# Reading the binding surface of CysO

An exposed phenylalanine sits on a strand of the sulfur carrier protein CysO from the Asgard group, the target here. Methionines and isoleucines extend it into a hydrophobic patch with a charged and polar rim. The binder is a helical miniprotein of 87 residues.

Target sequence: MANVEIITFTRIKEIIGKKKFYYEANSIEDLLNSFFEKYGDILKDEILDNDGKIKKHYRIIVNGRNINILDGFRTKLNDGDMVALMPAIAGGN

Starting binder: DLEAINERIESLVKQRTTSAPNEALRLMADAQDYGIDRYLEVAAEGGSISEVEEGSESQRRYLRLIVLVVKLFQFISDNFVEILKNQ

The predicted pose of the binder on its target:
């Protein structure tokens, strides 16, 4: 299990109630499944679309990189990684 | 304080290392104590962050710069990093 730093912004921060905290997870899918179990369908419905994909207006960023350029949900996490759950602000066109 | 925020922004702008996107995100996370969430909401909706009027002139200037830097790094990560990796 890797100990990672979670940083949240805006709506996701409001749902989770914490802007910065440590969490143990081995991959993004492991992290998200644990979060959805802990924080409920309101978080799942905020982040994922009906197809189970990350909504276009959100980004999951590992060490400054969008998981879409890594391994997506299978992106492996390591000790000391920083995972940000934030809105897309760059315009995804 | 604003002077400390300004020094962090200047350091971040001068950085050309792979750690710069992480430092930008950490700076943005710290700025949540100074009201940056409204700027993030406006930017996420495609609005103009110059329309956010909360805070002092200096505070608004610094928060806008933080958002613009993070926006640039997110755009690069979303669109060009894989192209650059192939160079």
């Amino acid at each position: 299990m890797a100990n990672v730093e979670i940083i949240t912004f805006t709506r996701i921060k409001e749902i989770i109630g914490k802007k910065k905290f440590y969490y143990e997870a081995n991959s993004i899918e492991d992290l998200l499944n644990s979060f959805f179990e802990k924080y409920g369908d309101i978080l799942k419905d905020e982040i994922l679309d009906n197809d189970g994909k990350i909504k276009k207006h959100y980004r999951i960023i590992v060490n400054g990189r969008n998981i879409n350029i890594l391994d997506g949900f299978r992106t492996k996490l390591n000790d000391g990684d920083m995972v940000a759950l934030m809105p897309a602000i760059a315009g995804g066109n | 304080d604003l002077e400390a925020i300004n020094e962090r922004i200047e350091s971040l702008v001068k950085q050309r290392t792979t750690s710069a996107p992480n430092e930008a995100l950490r700076l943005m996370a710290d700025a949540q104590d100074y009201g940056i969430d409204r700027y993030l909401e406006v930017a996420a909706e495609g609005g103009s962050i110059s329309e956010v009027e909360e805070g002092s002139e200096s505070q608004r200037r610094y928060l806008r710069l933080i958002v613009l830097v993070v926006k640039l790094f997110q755009f690069i990560s979303d669109n060009f990093v894989e192209i650059l990796k192939n160079q």

Every structure and binding effect described here is computed, not measured. Each round alters the incumbent, the best design so far.

## Helix 4 and the target's loops

Binder Ser77, on helix 4, hydrogen bonds to the backbone of target Asn66. Would Ser77Asn be preferred over the starting design?

No, neither is predicted to bind better, so serine stays. Asparagine keeps that bond, adds another to the backbone of target Gly64, and rests against Arg65 and Asn66. This loop seems to accommodate a small amide without rewarding it.

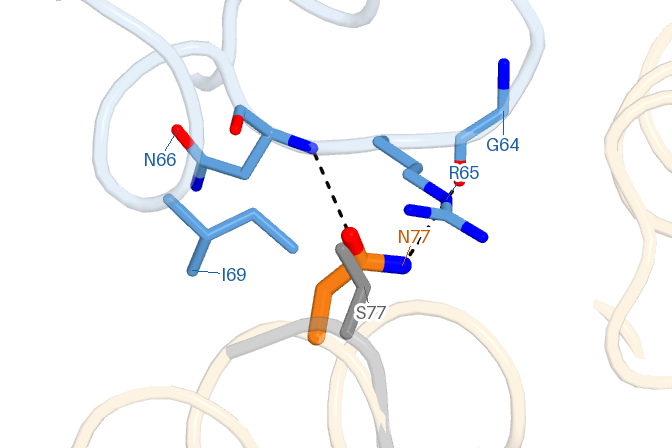
Ser77Asn, with the old side chain gray, the new one orange, and target Gly64, Arg65, Asn66 and Ile69 blue. These views use one predicted model apiece and draw its polar contacts as dashes; the text goes by what most predictions agree on, which may be fewer bonds.

Binder Lys71 lies against target Ile89 and Ala90. Does Lys71Met cost anything in binding?

No, predicted binding holds, though without a gain the incumbent remains. Methionine touches only Ile89, probably replacing the greasy stem of lysine, whose charge appears dispensable.

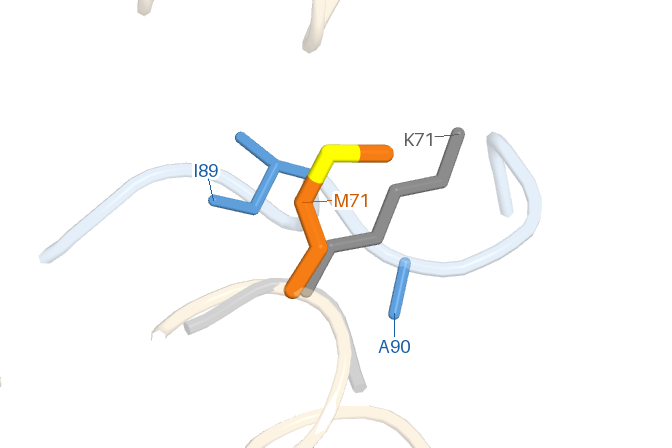
Lys71Met beside target Ile89 and Ala90.

## Around target Phe9, Ile89 and Ala90

Binder Leu40, on helix 3, presses on target Phe9 and Thr10, while Val67, on helix 4, grazes target Ile89. What is the verdict on Leu40Lys with Val67Thr?

Unfavorable, with far weaker predicted binding, and both are dropped. The variant has no reliable placement on the target. Burying a charge against Phe9 is a plausible cause, although the substitutions are not separated.

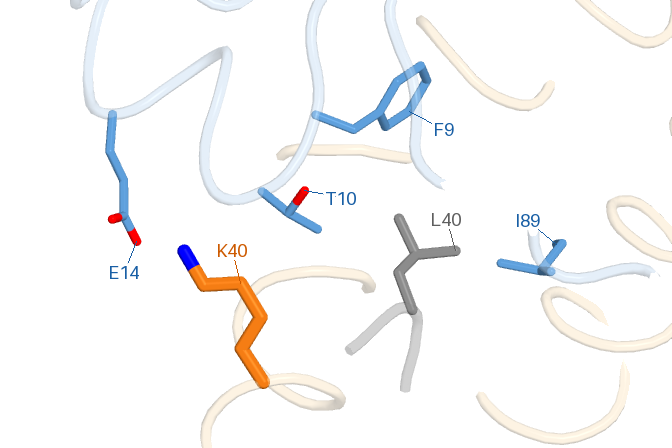
Leu40Lys laid onto the earlier pose, near target Phe9, Thr10, Glu14 and Ile89.

Binder Asp1, at the chain's beginning, has no lasting target contact, and Phe75, on helix 4, brushes target Ala90. Would Asp1Ser with Phe75Lys be preferred over the incumbent?

Yes, it is predicted to bind better, and both substitutions carry forward. Lys75 settles against Ala90. Binder Asp37 gains a hydrogen bond to the backbone of target Thr10, while binder Asp78 loses one to target Asn66. A polar residue may suit this edge better than an aromatic ring, but neither substitution can take sole credit.

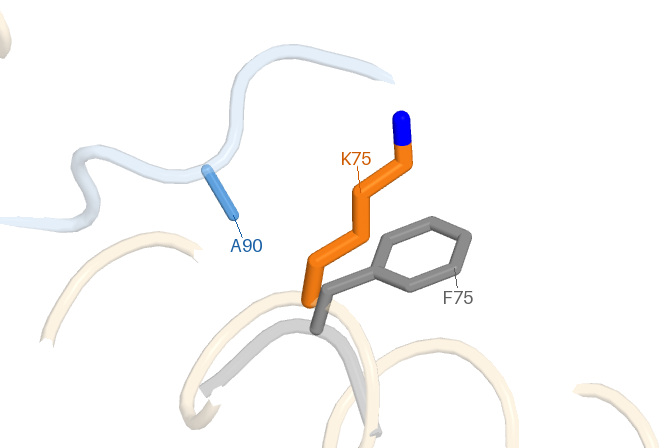
Phe75Lys beside target Ala90.

Binder Val67 makes only glancing contact with target Ile89. Is there a binding cost to Val67Ala?

None is predicted, nor any gain, so valine stays. Alanine still grazes Ile89, while some helix 2 contacts rearrange. This tolerance points toward Leu40Lys as the earlier problem, though threonine alone is untested at position 67.

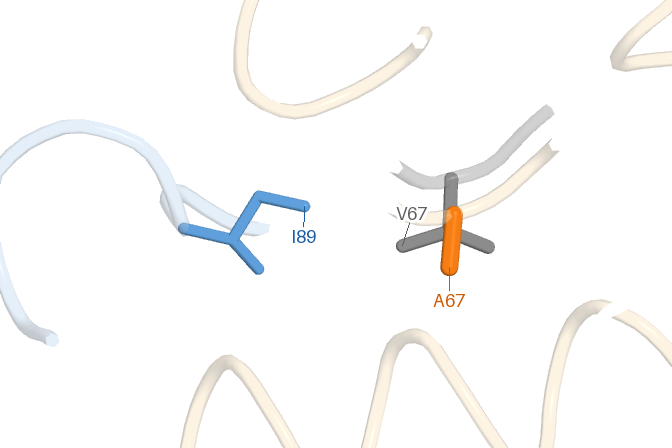
Val67Ala beside target Ile89.

Binder Ile36, on helix 3, has no consistent contact with the target. What is the binding verdict on Ile36Leu?

Favorable, with stronger predicted binding, and the variant becomes the incumbent. Leu36 just reaches target Phe9. Binder Leu25 trades target Met86 for Ile7 and Phe9, binder Ala29 leaves Phe9, and binder Asn22 now hydrogen bonds to target Asn63. Moving the side chain's branch point may help the helices settle around the ring.

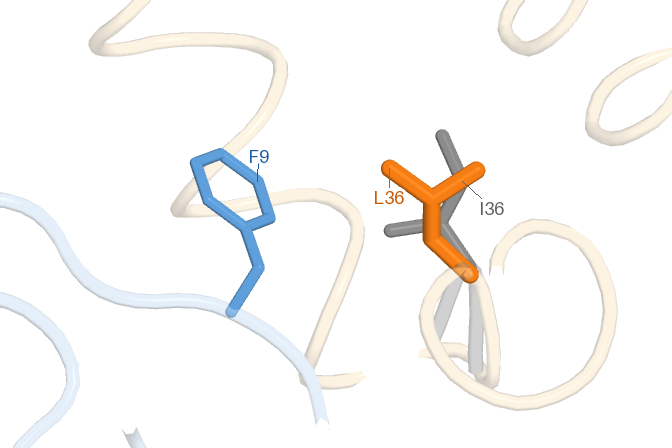
Ile36Leu beside target Phe9.

## The rim and beyond

Binder Asn22, on helix 2, hydrogen bonds to target Asn63 and leans on Met82. Would Asn22Ile engage the target better?

No, the incumbent is predicted to bind better and stays. Isoleucine touches both residues but cannot form that hydrogen bond, and binder Leu25 slips from target Ile7 and Phe9 to Met86. The amide of Asn63 probably favors a polar partner.

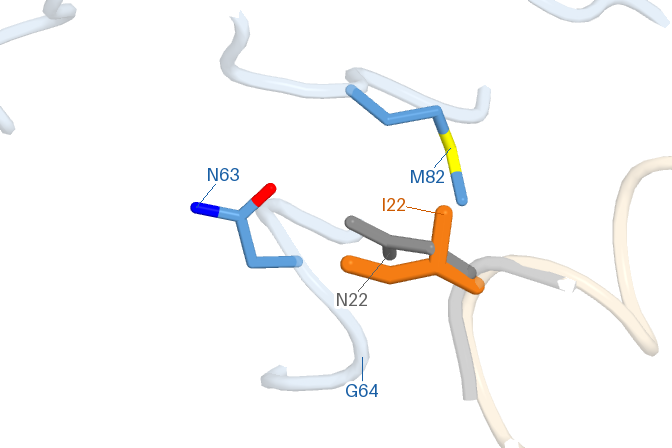
Asn22Ile among target Asn63, Gly64 and Met82.

In the incumbent, binder Lys75 only skims target Ala90. Does reversing its charge with Lys75Glu cost anything?

No, computed binding holds level, and lysine is retained. Glutamate makes no lasting target contact, so the earlier gain is unlikely to depend on a positive charge here.

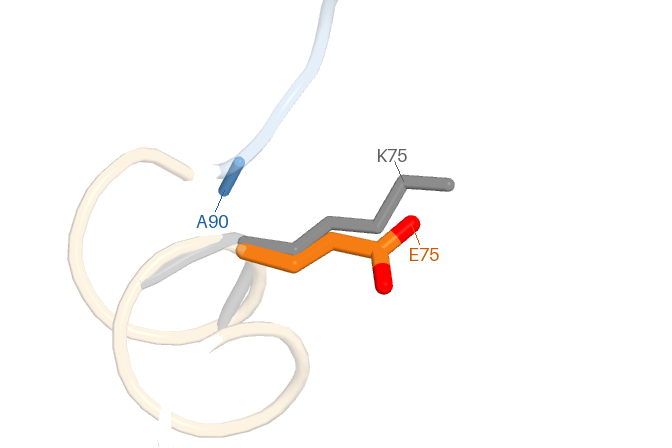
Lys75Glu near target Ala90.

Binder Leu84, late in helix 4, has no steady partner on the target. How does Leu84Pro fare?

Predicted binding shows no real change, and leucine stays. Proline also makes no steady contact. It usually disrupts helices, but a disturbance so near the chain's end may not reach the interface.

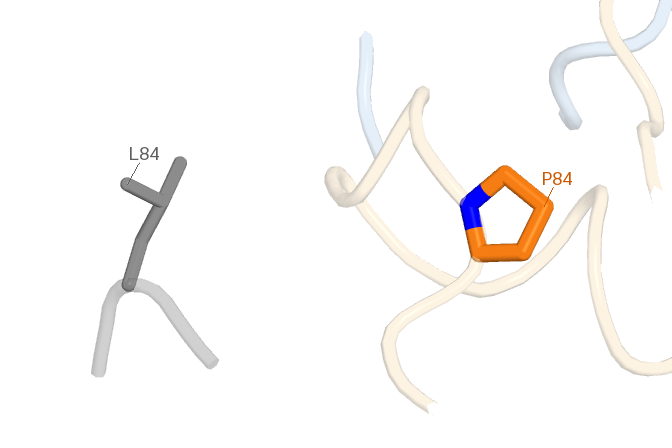
Leu84Pro, with the old binder laid onto the new pose and no target residue close enough to draw.

## Across the target's sheet and its edges

Binder Gln32, on helix 2, hydrogen bonds to target Lys13 and the Thr8 backbone while resting on Phe9 and Lys13. Binder Asp78, on helix 4, forms a salt bridge with target Arg59 and a hydrogen bond with Asn66. Would Gln32Tyr with Asp78Tyr be preferred?

No, the incumbent is predicted to bind far better and is kept. No dependable bound arrangement emerges. Bulky rings probably disrupt these polar pairings, but the blame cannot be divided between them.

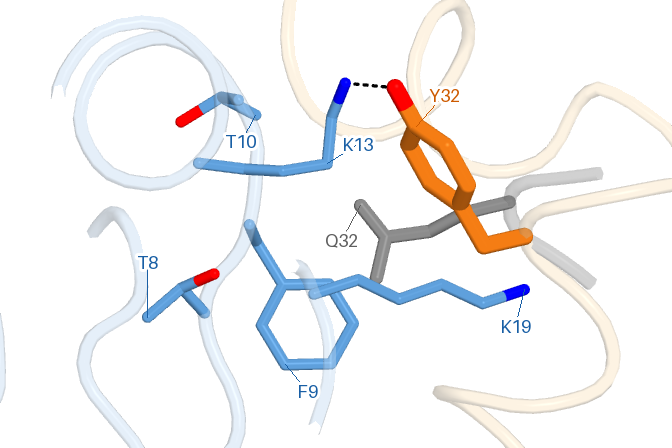
Gln32Tyr with target Thr8, Phe9, Thr10, Lys13 and Lys19.

Binder Ser77 now nestles against target Ile61 and Arg65, and its backbone bonds to that of Asn66. Does Ser77His cost anything?

Yes, predicted binding weakens, so serine stays. Histidine bonds to the backbone of target Gly64 and touches Arg65 and Asn66, but leaves Ile61. Binder Leu25 loses target Ile7 and Phe9, and binder Phe73 loses target Met86. Since asparagine is tolerated, the larger ring may be wedging the surfaces apart.

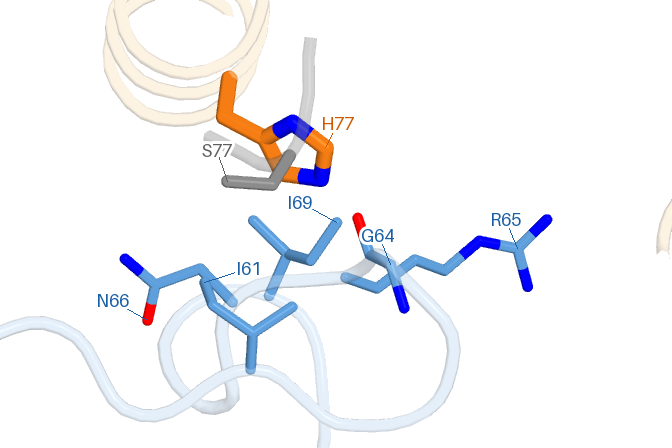
Ser77His among target Ile61, Gly64, Arg65, Asn66 and Ile69.

Binder Leu25, on helix 2, sits among target Ile7, Phe9, Met82 and Ala84. What is the verdict on Leu25Lys?

Strongly unfavorable, as modelled binding is far weaker, and leucine stays. The variant finds no trustworthy position on the target. Lysine would presumably have to shed water to enter a nonpolar patch that offers its charge no partner.

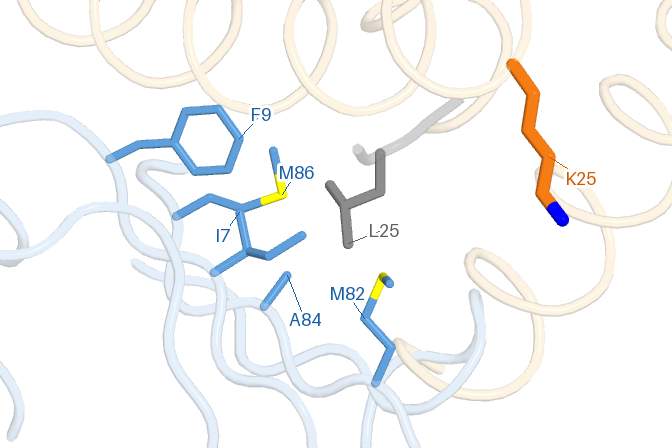
Leu25Lys laid onto the earlier pose, with target Ile7, Phe9, Met82, Ala84 and Met86.

On helix 3, binder Glu41 touches target Thr10, and binder Ala44 lightly meets target Pro87, Ala88 and Ile89. Would Glu41Tyr with Ala44Tyr be the better binder?

No, the prediction favors the incumbent by a wide margin. Tyr41 contacts and hydrogen bonds to Thr10, and Tyr44 lies on Pro87 and Ala88, but the whole binder shifts. Its Leu25 and Ala29 lose target Ile7. The added bulk may force this move, though neither tyrosine is tested alone.

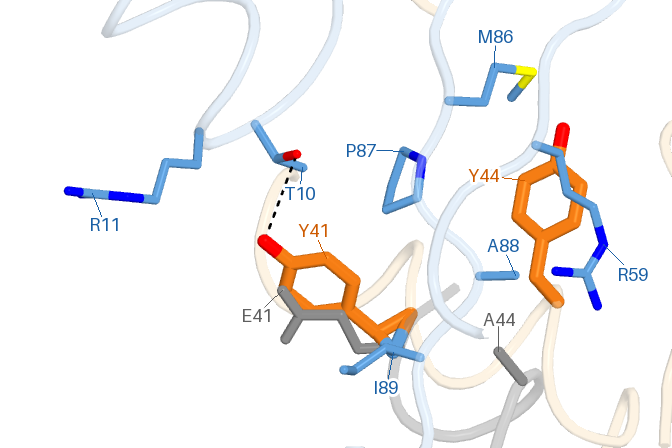
Glu41Tyr and Ala44Tyr near target Thr10, Pro87, Ala88 and Ile89, with the old binder laid onto the new pose.

On helix 4, binder Lys71 touches target Ile89, and binder Phe73 covers target Ile61, Gly64 and Met86. Does Lys71Val with Phe73Tyr sacrifice any binding?

No, expected binding is about the same, and the incumbent stands. Valine reaches target Ile89 and Ala90, and tyrosine keeps the old ring's partners. Both seem to preserve the nonpolar surface that the target meets.

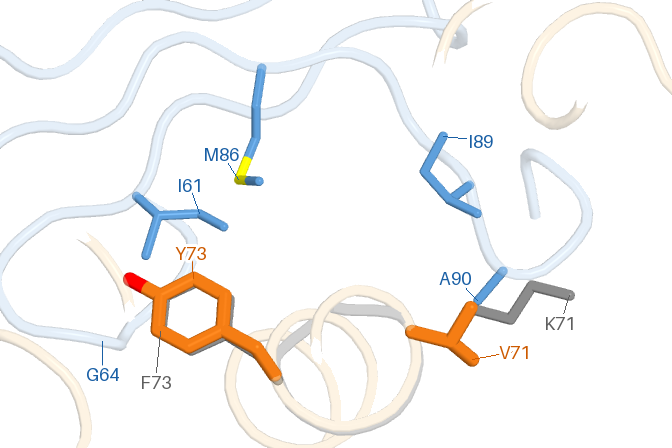
Lys71Val and Phe73Tyr with target Ile61, Gly64, Met86, Ile89 and Ala90.

Binder Gln32 still lies over target Phe9, bonding to Lys13 and the Thr8 backbone. What is the verdict on Gln32Ile alone?

Predicted binding is far weaker, so glutamine stays. No convincing complex forms in the model. Isoleucine offers hydrophobic surface but no side-chain hydrogen bonds, which suggests that glutamine's reach and amide matter at this strand edge.

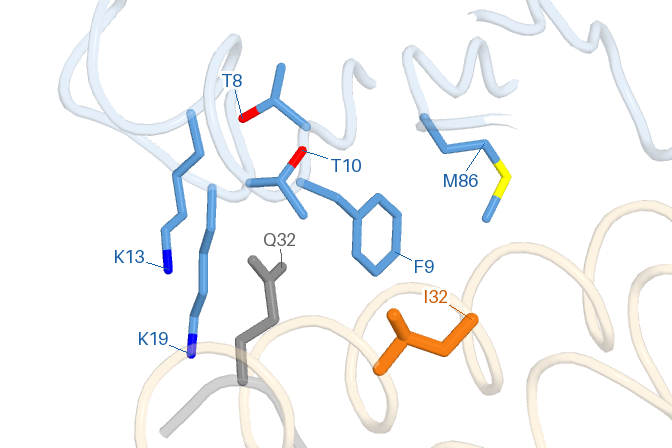
Gln32Ile laid onto the earlier pose, near target Thr8, Phe9, Thr10 and Lys13.

## Salt bridges and the body of helix 4

Binder Asp33, on helix 2, forms a salt bridge with target Lys19. Would Asp33Glu be preferred over the incumbent?

No, the incumbent is predicted to bind better and remains. Glutamate keeps the bridge, but binder Asp30 loses its own with target Lys20, and binder Phe73 leaves target Gly64 and Met86. The extra methylene may preserve one pairing at the expense of the wider fit.

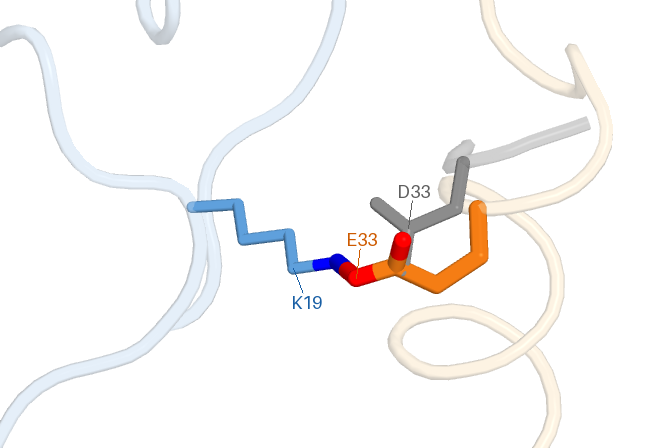
Asp33Glu beside target Lys19.

Binder Asp78 pairs with target Arg59 and hydrogen bonds to Asn66. Does Asp78Glu carry a binding cost?

No, modelled binding holds without improving, so aspartate stays. Glutamate keeps the salt bridge and rests against Asn66 without the hydrogen bond. Charge seems to matter more here than exact length.

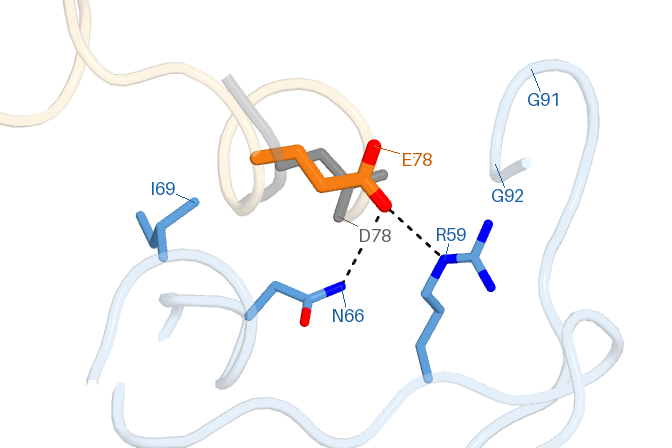
Asp78Glu near target Arg59, Asn66 and Ile69.

Binder Val69, on helix 4, makes no sustained target contact. What is the binding verdict on Val69Ser?

Favorable, with stronger predicted binding, and serine is adopted. It has no steady target contact either. Elsewhere, binder Pro21, Leu25 and Ala29 gain target Gly64, Met86 and Lys20, respectively. The latter two binder residues leave target Ile7, and Gln32 loses its bond to target Lys13. These contacts do not clearly explain the gain.

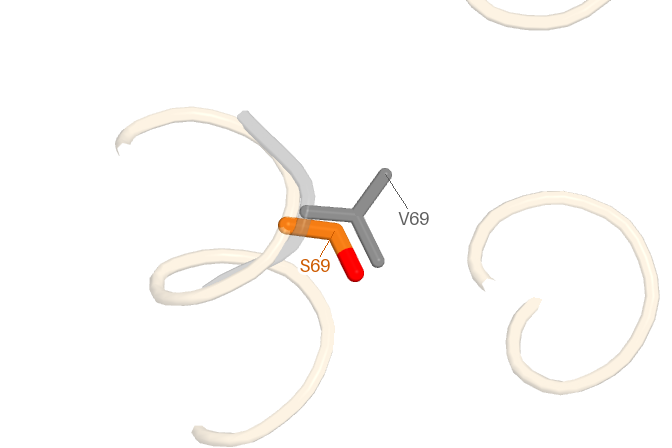
Val69Ser, with no target residue close enough to draw.

## The whole interface

The best design carries Asp1Ser, Ile36Leu, Val69Ser and Phe75Lys. It is predicted to bind far better than the start, with a confidently modelled interface.

Final binder: SLEAINERIESLVKQRTTSAPNEALRLMADAQDYGLDRYLEVAAEGGSISEVEEGSESQRRYLRLIVLSVKLFQKISDNFVEILKNQ

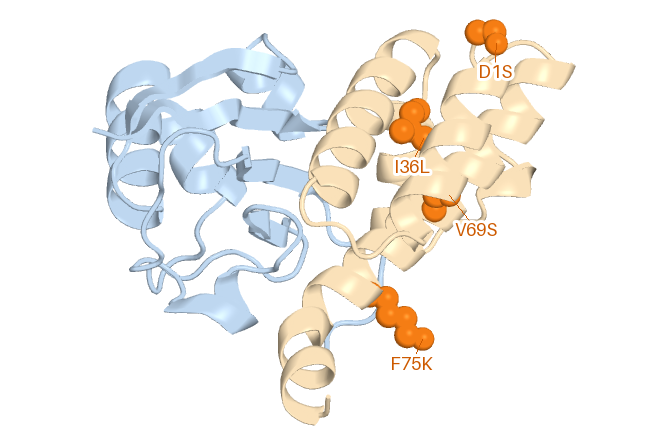
The final complex, with the target pale blue, the binder pale orange and side chains that differ from the start as orange spheres.

The predictions favor a hydrophobic center, with binder Leu25 on target Phe9, Met82, Ala84 and Met86, and probably binder Leu40 on Phe9 as well. Binder position 73 covers target Ile61 and Met86 with either phenylalanine or tyrosine, and position 71 meets target Ile89 with lysine, methionine or valine.

Around that center, they favor well-fitted polar groups: binder Gln32 for the backbone of target Thr8 and Thr10, binder Asn22 for target Asn63, the short Asp33 for target Lys19, and either acid at position 78 for target Arg59. Serine or asparagine suits binder position 77.

They disfavor lysine in the hydrophobic center, isoleucine in place of those amides, histidine at 77, and paired tyrosines at 41 and 44 or at 32 and 78. The predicted gains all come from positions with little direct target contact, while the residues that carry the interface stay unchanged.